# An antibody Fv against ribosomal protein bS6

The binder covers a strand surface of bacterial small ribosomal subunit protein bS6, where hydrophobic side chains lie among charged ones, and an adjoining glutamate-rich helix. Structures and binding effects alike are computed here, not measured.

Target: MKRYETLFIVQSELSSDDITAIIDRYSKIISDMKGTVLKVERWGKRKLAYLIRKQSRGFYILMDYAGNREIVAEVERILKFDDKVLKYMSVKLADSITAEEIERELAGQKAEAEAPAEPPATIKPASAAAAAPAPEATTEG

Starting Fv: VH: EVQLVESGGGLVKPGGSLKLSCAASGFTFSYFRMSWVRQSPEKRLEWVATINFDGSTTYYPDSVKGRFTISRDNAKNTLYLQMSSLRSDDTAIYYCTRLRGSSPEFAYWGQGTILTVSS VL: DIVVTQSPKFMSTSAGDRVSITCKARQDVKYLLNWYQQKPGQSPKLLIYRIMLLYTGVPDRFTGSGSGTDFTLTISSVQSEDVADYFCQQSYSYPLTFGAGTKLELK

Structure prediction before any mutation:
């Protein structure tokens, strides 16, 4: 098992329910293939550094998971053909993660959430600088 | 409240050895990956070691690989850095850091302990 | 090793000014670029992670932007407590590497 993240950008006009459905779909793909979703982060609506399919904004979603190359390939295959997805990229964070390490990662995230609250990620329109990253198609798997 | 307290720094001659300690409190130590980061007299920051939850996996840059060993004792909530074959360019403030959980971002830092390697 | 280069090395500004610090990576580091603040006599503190996400307790006058190899930290209205050294750091590839730092002072 290896540790991955997949960042993907979806159409910014999608409803909250649509975004939850997208997250649930990709989380289920990972779990059905015996991977484990460690964390899902909603970075929110952000201005893109350049137009993608004539859109200047997108909603950013990060999925942190344990899996293998086949899981990453399947997630990316489905993202590639999902018409609500503007862009995606994947990064390998670790070459090895054990079942014990996965359990401790989940426990660590629970303990962090129960400590004095970390504010949700703050999202602001870019005023002068380049917009948030537009992820490339993955080169890892 | 998360606290990281380093100790064990001092003056050492080149070729010498020293072991640093970091006492952790205010969190469940065994749930977090830990690192050492050093800062030179010129204020340059350098990552020097990372250890996973149970100590089974460690990472080092080439500058210290083979000379430094990171370890942890989860029963004592303590992180260690064993240093050997010390050089003058190892002179720095050594910080104990806790990673942010899922990625190698240094979220919590101790006050540091000073190592001086001098003849 | 992925070298990250900061500019400027030193900046002197007035309170209320908008300032920007740049960080350039020699290779694509994706979104894995972080910023740290170190006030005089203190340890470094995480300021921004994943290019743009503010860490706990960081005021919203700090913003991060950029992509791939080029990144910017912006302070929209500098205050006296912002006098510090600022460091970028990539976490895409081992060894983890820091920029050389930018010293911010007030006139």
């Amino acid at each position: 098992m290896k540790r991955y993240e997949t960042l993907f950008i979806v159409q910014s006009e999608l409803s909250s329910d649509d975004i939850t459905a997208i997250i649930d779909r990709y989380s289920k793909i990972i779990s059905d293939m015996k991977g484990t979703v460690l964390k899902v982060e909603r970075w929110g609506k952000r201005k893109l550094a350049y137009l993608i399919r004539k859109q200047s904004r997108g909603f950013y979603i990060l999925m942190d998971y344990a899996g293998n190359r086949e899981i990453v390939a399947e997630v990316e295959r489905i993202l590639k053909f999902d018409d609500k997805v503007l862009k995606y990229m994947s990064v390998k964070l670790a070459d090895s993660i054990t079942a014990e390490e996965i359990e401790r990662e989940l426990a660590g995230q629970k303990a962090e959430a129960e400590a004095p609250a970390e504010p949700p990620a703050t999202i602001k329109p870019a005023s002068a600088a380049a917009a948030a990253p537009a992820p490339e198609a993955t080169t890892e798997g | 409240e998360v606290q990281l307290v380093e100790s064990g720094g001092g003056l050492v001659k080149p070729g010498g050895s020293l072991k640093l300690s970091c006492a952790a409190s205010g969190f469940t130590f065994s749930y977090f990956r830990m690192s050492w980061v050093r800062q030179s007299p010129e204020k340059r920051l350098e990552w020097v070691a990372t250890i996973n939850f149970d100590g089974s996996t460690t990472y080092y840059p080439d500058s210290v690989k083979g000379r430094f060993t990171i370890s942890r004792d989860n029963a004592k909530n303590t992180l260690y850095l064993q240093m050997s074959s010390l050089r003058s360019d190892d002179t720095a403030i050594y910080y104990c850091t806790r990673l942010r959980g899922s990625s190698p971002e240094f979220a919590y830092w101790g006050q540091g302990t000073i190592l001086t390697v001098s003849s | 090793d992925i070298v990250v280069t900061q500019s400027p090395k030193f900046m002197s500004t007035s309170a209320g000014d908008r300032v920007s610090i740049t960080c350039k990576a020699r290779q694509d580091v994706k979104y894995l670029l972080n910023w740290y603040q170190q006030k005089p006599g203190q340890s470094p503190k995480l300021l921004i992670y994943r290019i743009m996400l503010l860490y706990t307790g960081v005021p919203d006058r700090f913003t991060g932007s950029g992509s791939g190899t080029d990144f910017t930290l912006t302070i929209s209205s500098v205050q006296s407590e912002d006098v510090a050294d600022y460091f970028c750091q990539q976490s895409y590839s081992y060894p983890l590497t820091f920029g050389a730092g930018t010293k911010l002072e007030l006139k």

Numbering is sequential along each chain. Binder residues carry VH or VL; unprefixed residues are the target's. Initially, VL covers Leu7, Trp43, Leu62, Met89 and Val91 on the strands, while VH reaches the helix from Glu101 to Glu112. Each candidate is built on, and compared with, the best design so far: the template.

## 1. VH Ser30→Gly/Phe53→Tyr

The predicted outcome of VH Ser30→Gly/Phe53→Tyr is a gain. VH Ser30 only grazes Arg104, whereas the glycine backbone hydrogen-bonds to it. The tyrosine keeps the phenylalanine's packing against Glu101 and Arg104 and adds a hydrogen bond to Glu105. Either bond could help secure the helix, and both substitutions enter the template.

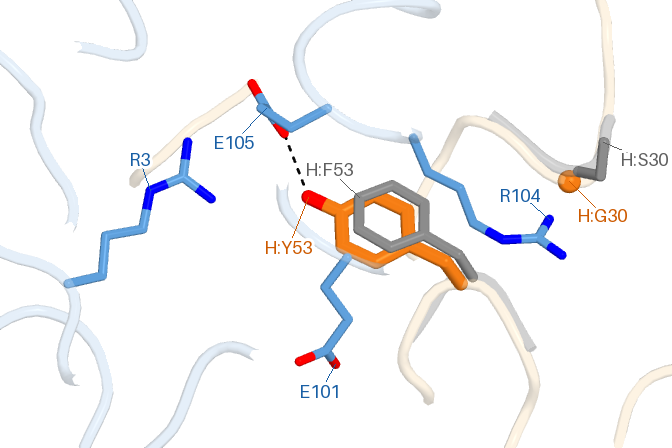
VH Ser30→Gly/Phe53→Tyr with Arg3, Glu101, Arg104 and Glu105; old side chains are gray, new ones orange and target residues blue. In every panel, a dashed line is a polar contact in that particular model; the text goes by what most predictions agree on, which may be fewer bonds.

## 2. VH Leu99→His/VL Tyr31→Phe

VH Leu99→His/VL Tyr31→Phe seems to leave predicted binding unchanged. Neither side chain at VH 99 holds a contact. VL Phe31 loses the tyrosine's hydrogen bond to Glu5 but still packs against Leu7, Leu62, Met89 and Val91. The ring may matter more than its hydroxyl, though the pose also differs. The template stays.

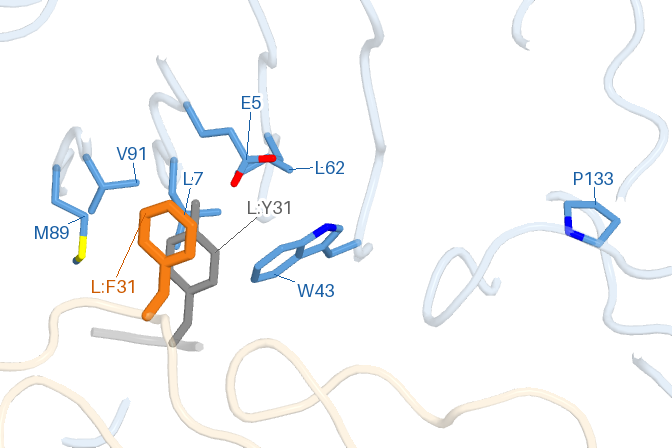
VL Tyr31→Phe with Glu5, Leu7, Leu62, Met89 and Val91.

## 3. VL Met52→Tyr/Leu53→Tyr

With VL Met52→Tyr/Leu53→Tyr, predicted affinity falls sharply. Both positions still touch Trp43, but VL Tyr52 gives up the methionine's packing on Arg46 and Pro133, while gaining a hydrogen bond to the Ala134 backbone. Two rigid rings may fit this spot poorly. Neither is kept.

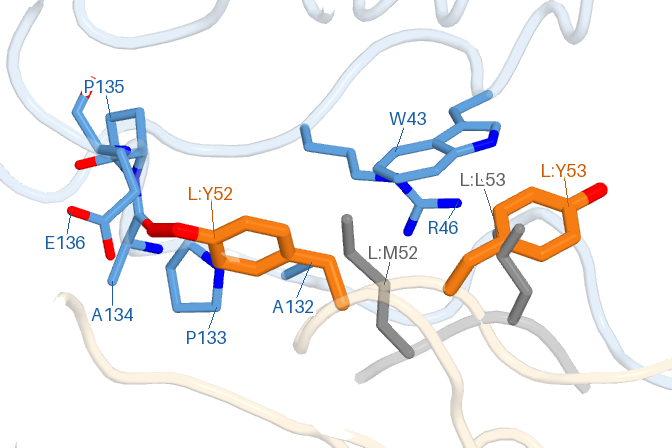
VL Met52→Tyr/Leu53→Tyr with Trp43, Arg46, Pro133 and Ala134.

## 4. VH Ser102→Gly/VL Tyr55→Arg

VH Ser102→Gly/VL Tyr55→Arg moves predicted binding upward. The contacts do not readily explain it: glycine surrenders the serine's packing on Arg3 and hydrogen bond to Glu5, and VL 55 has no stable contact either way. Perhaps glycine lets CDR-H3 settle, since the pose shifts and VH Tyr53 now packs on Glu105. Both join the template.

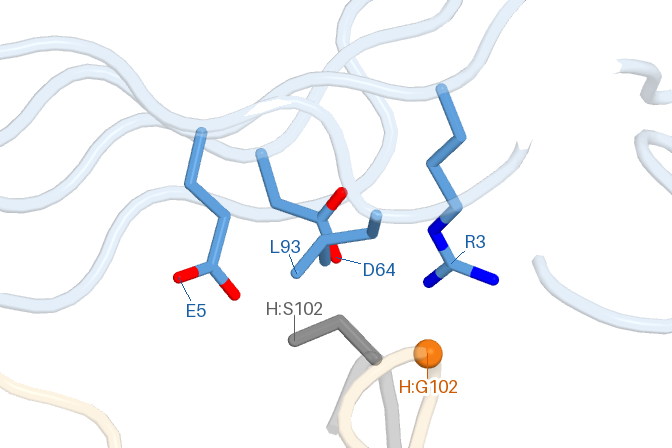
VH Ser102→Gly with Arg3, Glu5, Asp64 and Leu93.

## 5. VH Ser103→Arg/Phe106→Leu/Ala107→Leu

After VH Ser103→Arg/Phe106→Leu/Ala107→Leu, the Fv is expected to bind more tightly. Where serine merely brushes Leu93, arginine forms salt bridges to Glu41 and Glu105, linking strand and helix despite nearby Arg3. The VH Gly102 backbone also bonds to Glu105, while VL Arg50 loses its bridge to Glu41. VH 106 and 107 make no steady contact before or after, so arginine is the plausible, untested cause. All three carry forward.

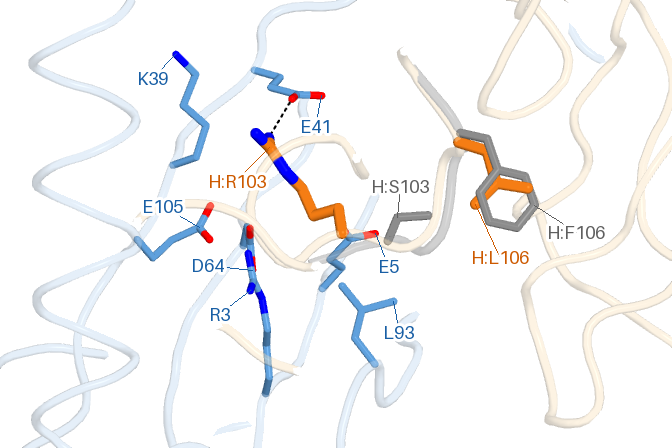
VH Ser103→Arg/Phe106→Leu with Arg3, Glu41, Leu93 and Glu105.

## 6. VH Asn52→His/VL Leu54→Phe/Thr56→Val

The VH Asn52→His/VL Leu54→Phe/Thr56→Val variant is predicted to reduce affinity greatly. Histidine preserves the hydrogen bond to Glu101, VL 54 remains out of contact, and VL 56 loses only a glancing touch on Pro119. The damage may be indirect: VH Arg103 loses Glu41, and VH Arg33 and VH Arg100 approach the like charges of Arg3 and Lys39. The template stands.

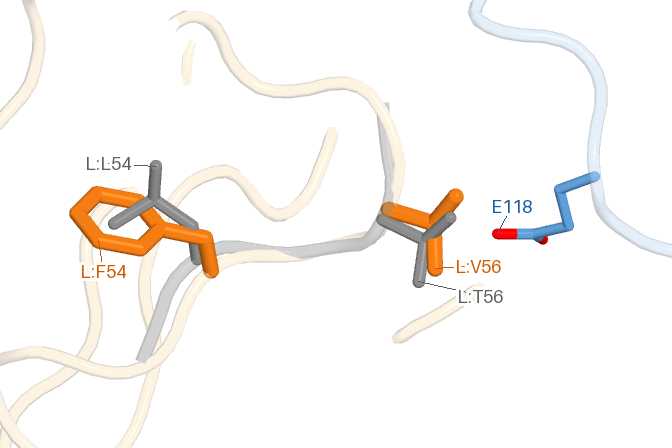
VL Leu54→Phe/Thr56→Val with Glu118, the old binder laid onto the new pose.

## 7. VH Tyr53→Glu/VL Arg55→Phe/Thr56→Gln

For VH Tyr53→Glu/VL Arg55→Phe/Thr56→Gln, the computed result is a loss. The tyrosine's packing on Glu101 and Arg104 and its hydrogen bonds to Arg3 and Glu105 vanish, leaving a carboxylate beside Glu101, probably a poor match for this acidic helix. Neither new VL residue engages the target. The pose changes, and the candidate is dropped.

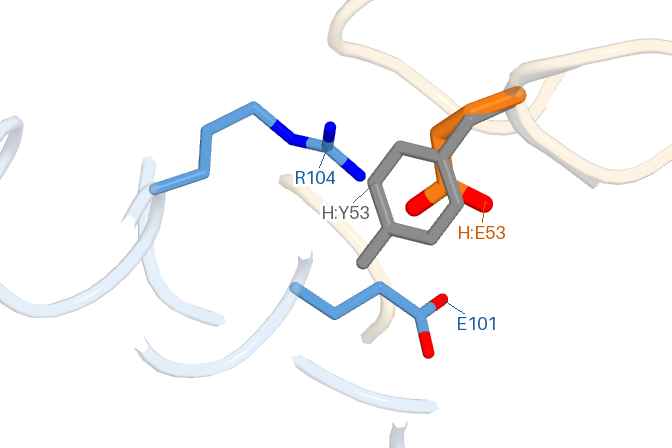
VH Tyr53→Glu with Glu101 and Arg104, the old binder laid onto the new pose.

## 8. VH Phe32→Gly/Gly101→Ser/Tyr108→Phe

VH Phe32→Gly/Gly101→Ser/Tyr108→Phe appears to hurt modelled binding badly. Removing the VH Phe32 ring ends its packing on Glu112; the other two positions make at most marginal contacts. VH Gly30 and VH Asn52 also lose their hydrogen bonds, suggesting a loosened grip along the helix. Nothing is retained.

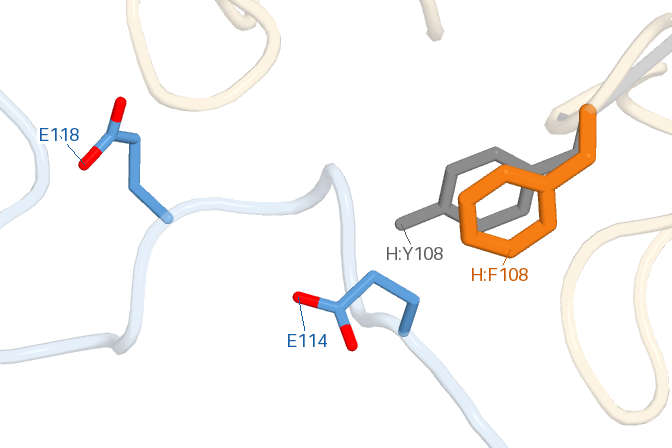
VH Tyr108→Phe with Glu114 and Glu118.

## 9. VH Asn52→Val/VL Tyr49→Ile

VH Asn52→Val/VL Tyr49→Ile costs predicted affinity. Valine has no polar group to replace the asparagine's hydrogen bond to Glu101. Framework position VL 49 has no steady contact in either form, but the VH Gly30 bond and VL Tyr92 packing on Val91 also disappear, so several losses may contribute. The template is unchanged.

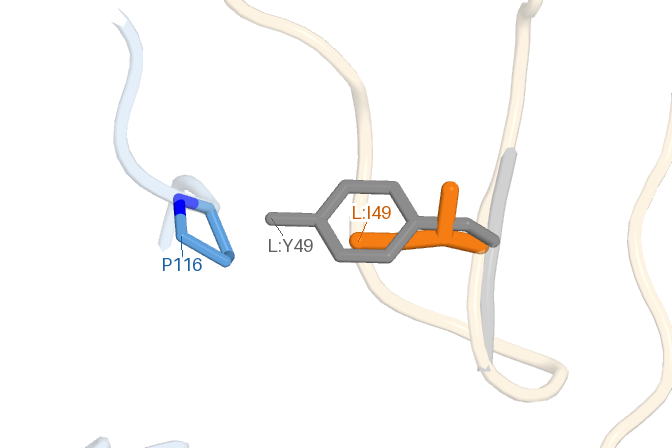
VL Tyr49→Ile with Pro116, the old binder laid onto the new pose.

## 10. VH Arg103→Trp/VL Tyr31→Val

VH Arg103→Trp/VL Tyr31→Val sends predicted binding steeply downward. Tryptophan forfeits the salt bridges to Glu41 and Glu105 and finds no new partner. Valine packs only on Trp43, abandoning Glu5 and the hydrophobic patch that both tyrosine and phenylalanine cover. Either loss could be costly, and both substitutions are discarded.

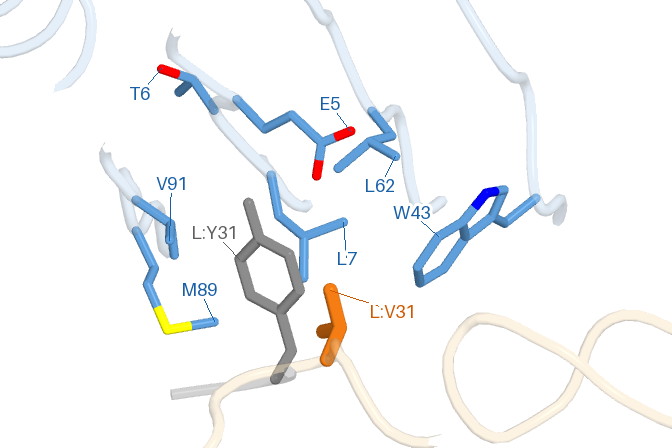
VL Tyr31→Val with Glu5, Leu7, Trp43, Leu62, Met89 and Val91.

## 11. VL Met52→Glu/Tyr92→Arg

After VL Met52→Glu/Tyr92→Arg, the modelled Fv likely binds more loosely. Glutamate keeps the methionine's packing on Arg46 and adds a salt bridge, while arginine trades the tyrosine's packing on Val91 for a hydrogen bond to the Lys92 backbone. These polar gains may not repay the cost of shedding water and losing hydrophobic contact. The template remains.

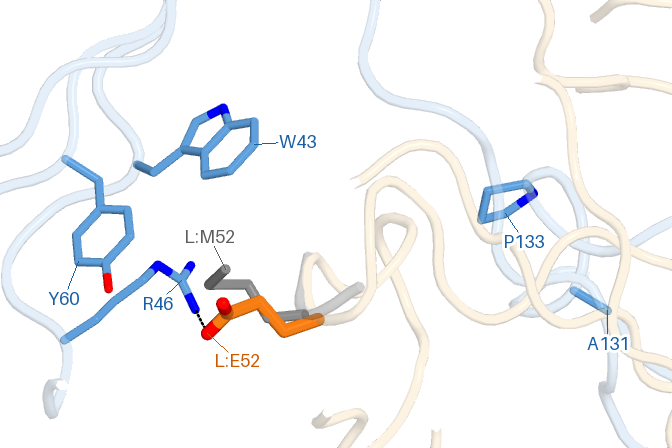
VL Met52→Glu with Trp43, Arg46 and Tyr60.

## 12. VH Phe32→Pro/VL Met52→Asp/Arg55→Val

VH Phe32→Pro/VL Met52→Asp/Arg55→Val is strongly affinity-reducing in the prediction. Aspartate also bridges to Arg46, and VL 55 still has no contact. Proline loses the packing on Glu112 and, as with glycine there, the VH Gly30 and VH Asn52 hydrogen bonds break. The VH Phe32 ring may help position its neighbors. The set is rejected.

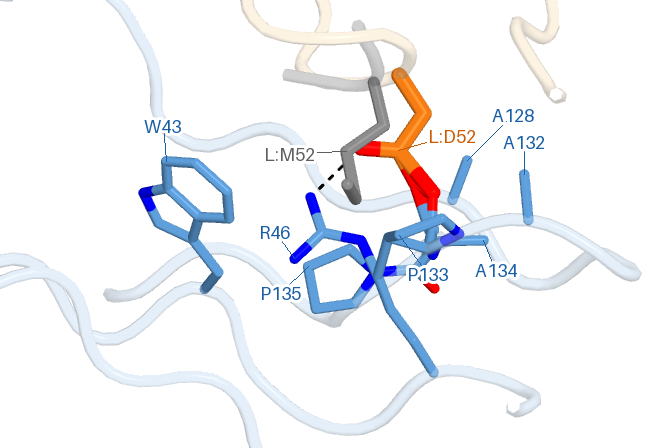
VL Met52→Asp with Trp43, Arg46 and Pro133.

## 13. VL Leu32→Val/Tyr49→Phe

VL Leu32→Val/Tyr49→Phe yields a large predicted loss. Leucine packs against Val91 and Leu93; the shorter valine hardly reaches Val91, probably leaving a gap. VL Phe49 only skims Thr122, and VH Arg100 and VH Arg103 move near Lys39, which may add repulsion. Neither substitution stays.

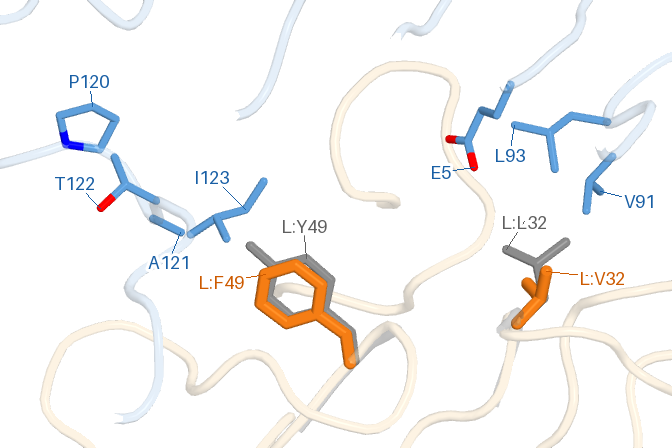
VL Leu32→Val/Tyr49→Phe with Val91, Leu93 and Thr122.

## 14. VH Phe32→Tyr/VL Leu54→Trp/Arg55→Ile

VH Phe32→Tyr/VL Leu54→Trp/Arg55→Ile seems to weaken computed binding. Tyrosine keeps the packing on Glu112 and adds a hydrogen bond to it, while the VL positions, previously without contacts, graze the target's tail. The explanation may lie elsewhere, since VH Gly30 loses its bond and VH Arg103 nears Lys39. The template holds.

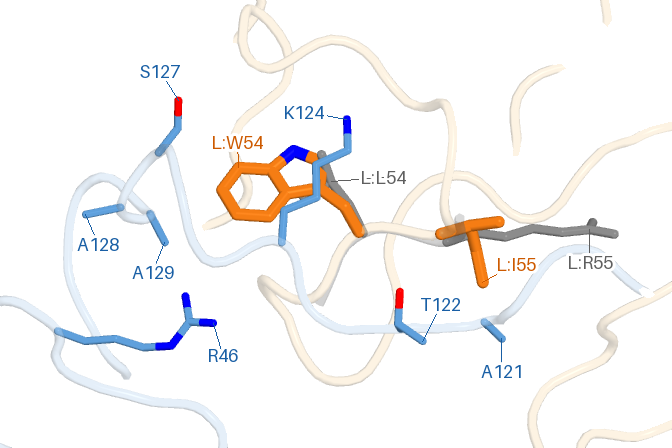
VL Leu54→Trp/Arg55→Ile with Thr122, Lys124, Ala128 and Ala129.

## 15. VH Asp54→Pro/VL Leu53→Phe

With VH Asp54→Pro/VL Leu53→Phe, much predicted affinity is lost. Locally both look attractive: proline removes a negative charge near Glu100 and Glu101, and phenylalanine extends the packing from Trp43 to Arg46 and Pro125. However, VH Phe32 and VH Arg98 release Glu112, and VH Gly30 releases Arg104. Proline may distort CDR-H2, or the larger ring may displace the Fv. Neither is adopted.

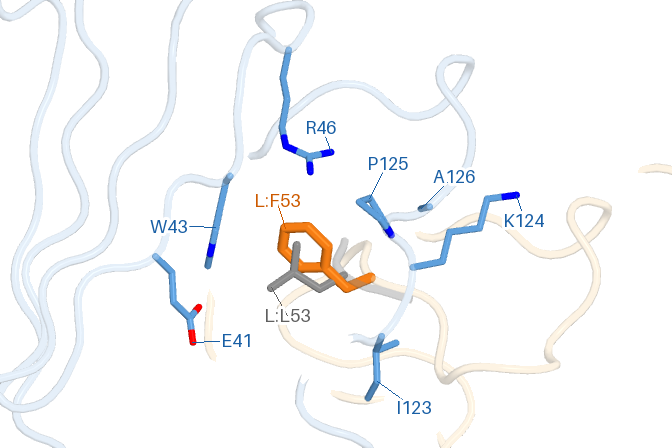
VL Leu53→Phe with Trp43, Arg46 and Pro125.

## The resulting design

Candidate 5 is the best overall, with a confidently modelled interface and far better predicted binding than the start. It carries VH Ser30→Gly/Phe53→Tyr/Ser102→Gly/Ser103→Arg/Phe106→Leu/Ala107→Leu and VL Tyr55→Arg.

Final Fv: VH: EVQLVESGGGLVKPGGSLKLSCAASGFTFGYFRMSWVRQSPEKRLEWVATINYDGSTTYYPDSVKGRFTISRDNAKNTLYLQMSSLRSDDTAIYYCTRLRGGRPELLYWGQGTILTVSS VL: DIVVTQSPKFMSTSAGDRVSITCKARQDVKYLLNWYQQKPGQSPKLLIYRIMLLRTGVPDRFTGSGSGTDFTLTISSVQSEDVADYFCQQSYSYPLTFGAGTKLELK

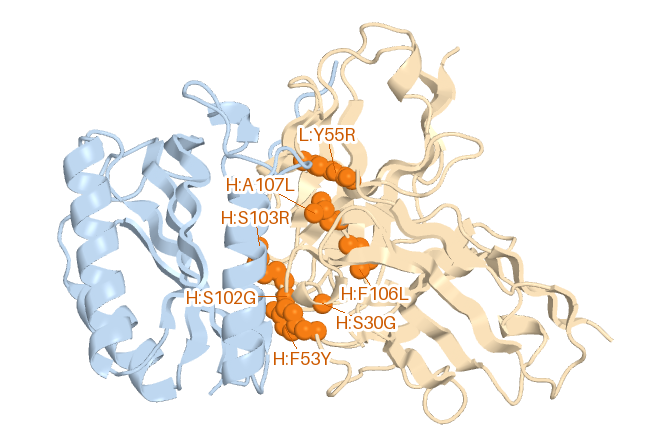
The final complex, target pale blue and binder pale orange, with side chains that differ from the start as orange spheres.

## What bS6 wants from a binder

No substitution is tested alone, so these preferences are inferences. On the strands, the predictions favor an aromatic ring at VL 31 over Leu7, Leu62, Met89 and Val91, with leucine at VL 32 and tyrosine at VL 92 against Val91. VL Met52 and VL Leu53 suit Arg46 and Trp43.

The glutamates favor positive partners: VL Arg50 for Glu5, VH Arg100 for Glu41, VH Arg103 for Glu41 and Glu105, and VH Arg98 for Glu112. Along the helix, the predictions favor tyrosine at VH 53, asparagine at VH 52, phenylalanine at VH 32, and glycines at VH 30 and 102 whose backbones bond to Arg104 and Glu105.

They disfavor shrinking the hydrophobic contacts, an acid at VH 53 or VL 52, aromatics at VL 52 and 53, and proline at VH 32 or 54. A new local contact is a poor bargain when the shifted pose lets go of the helix.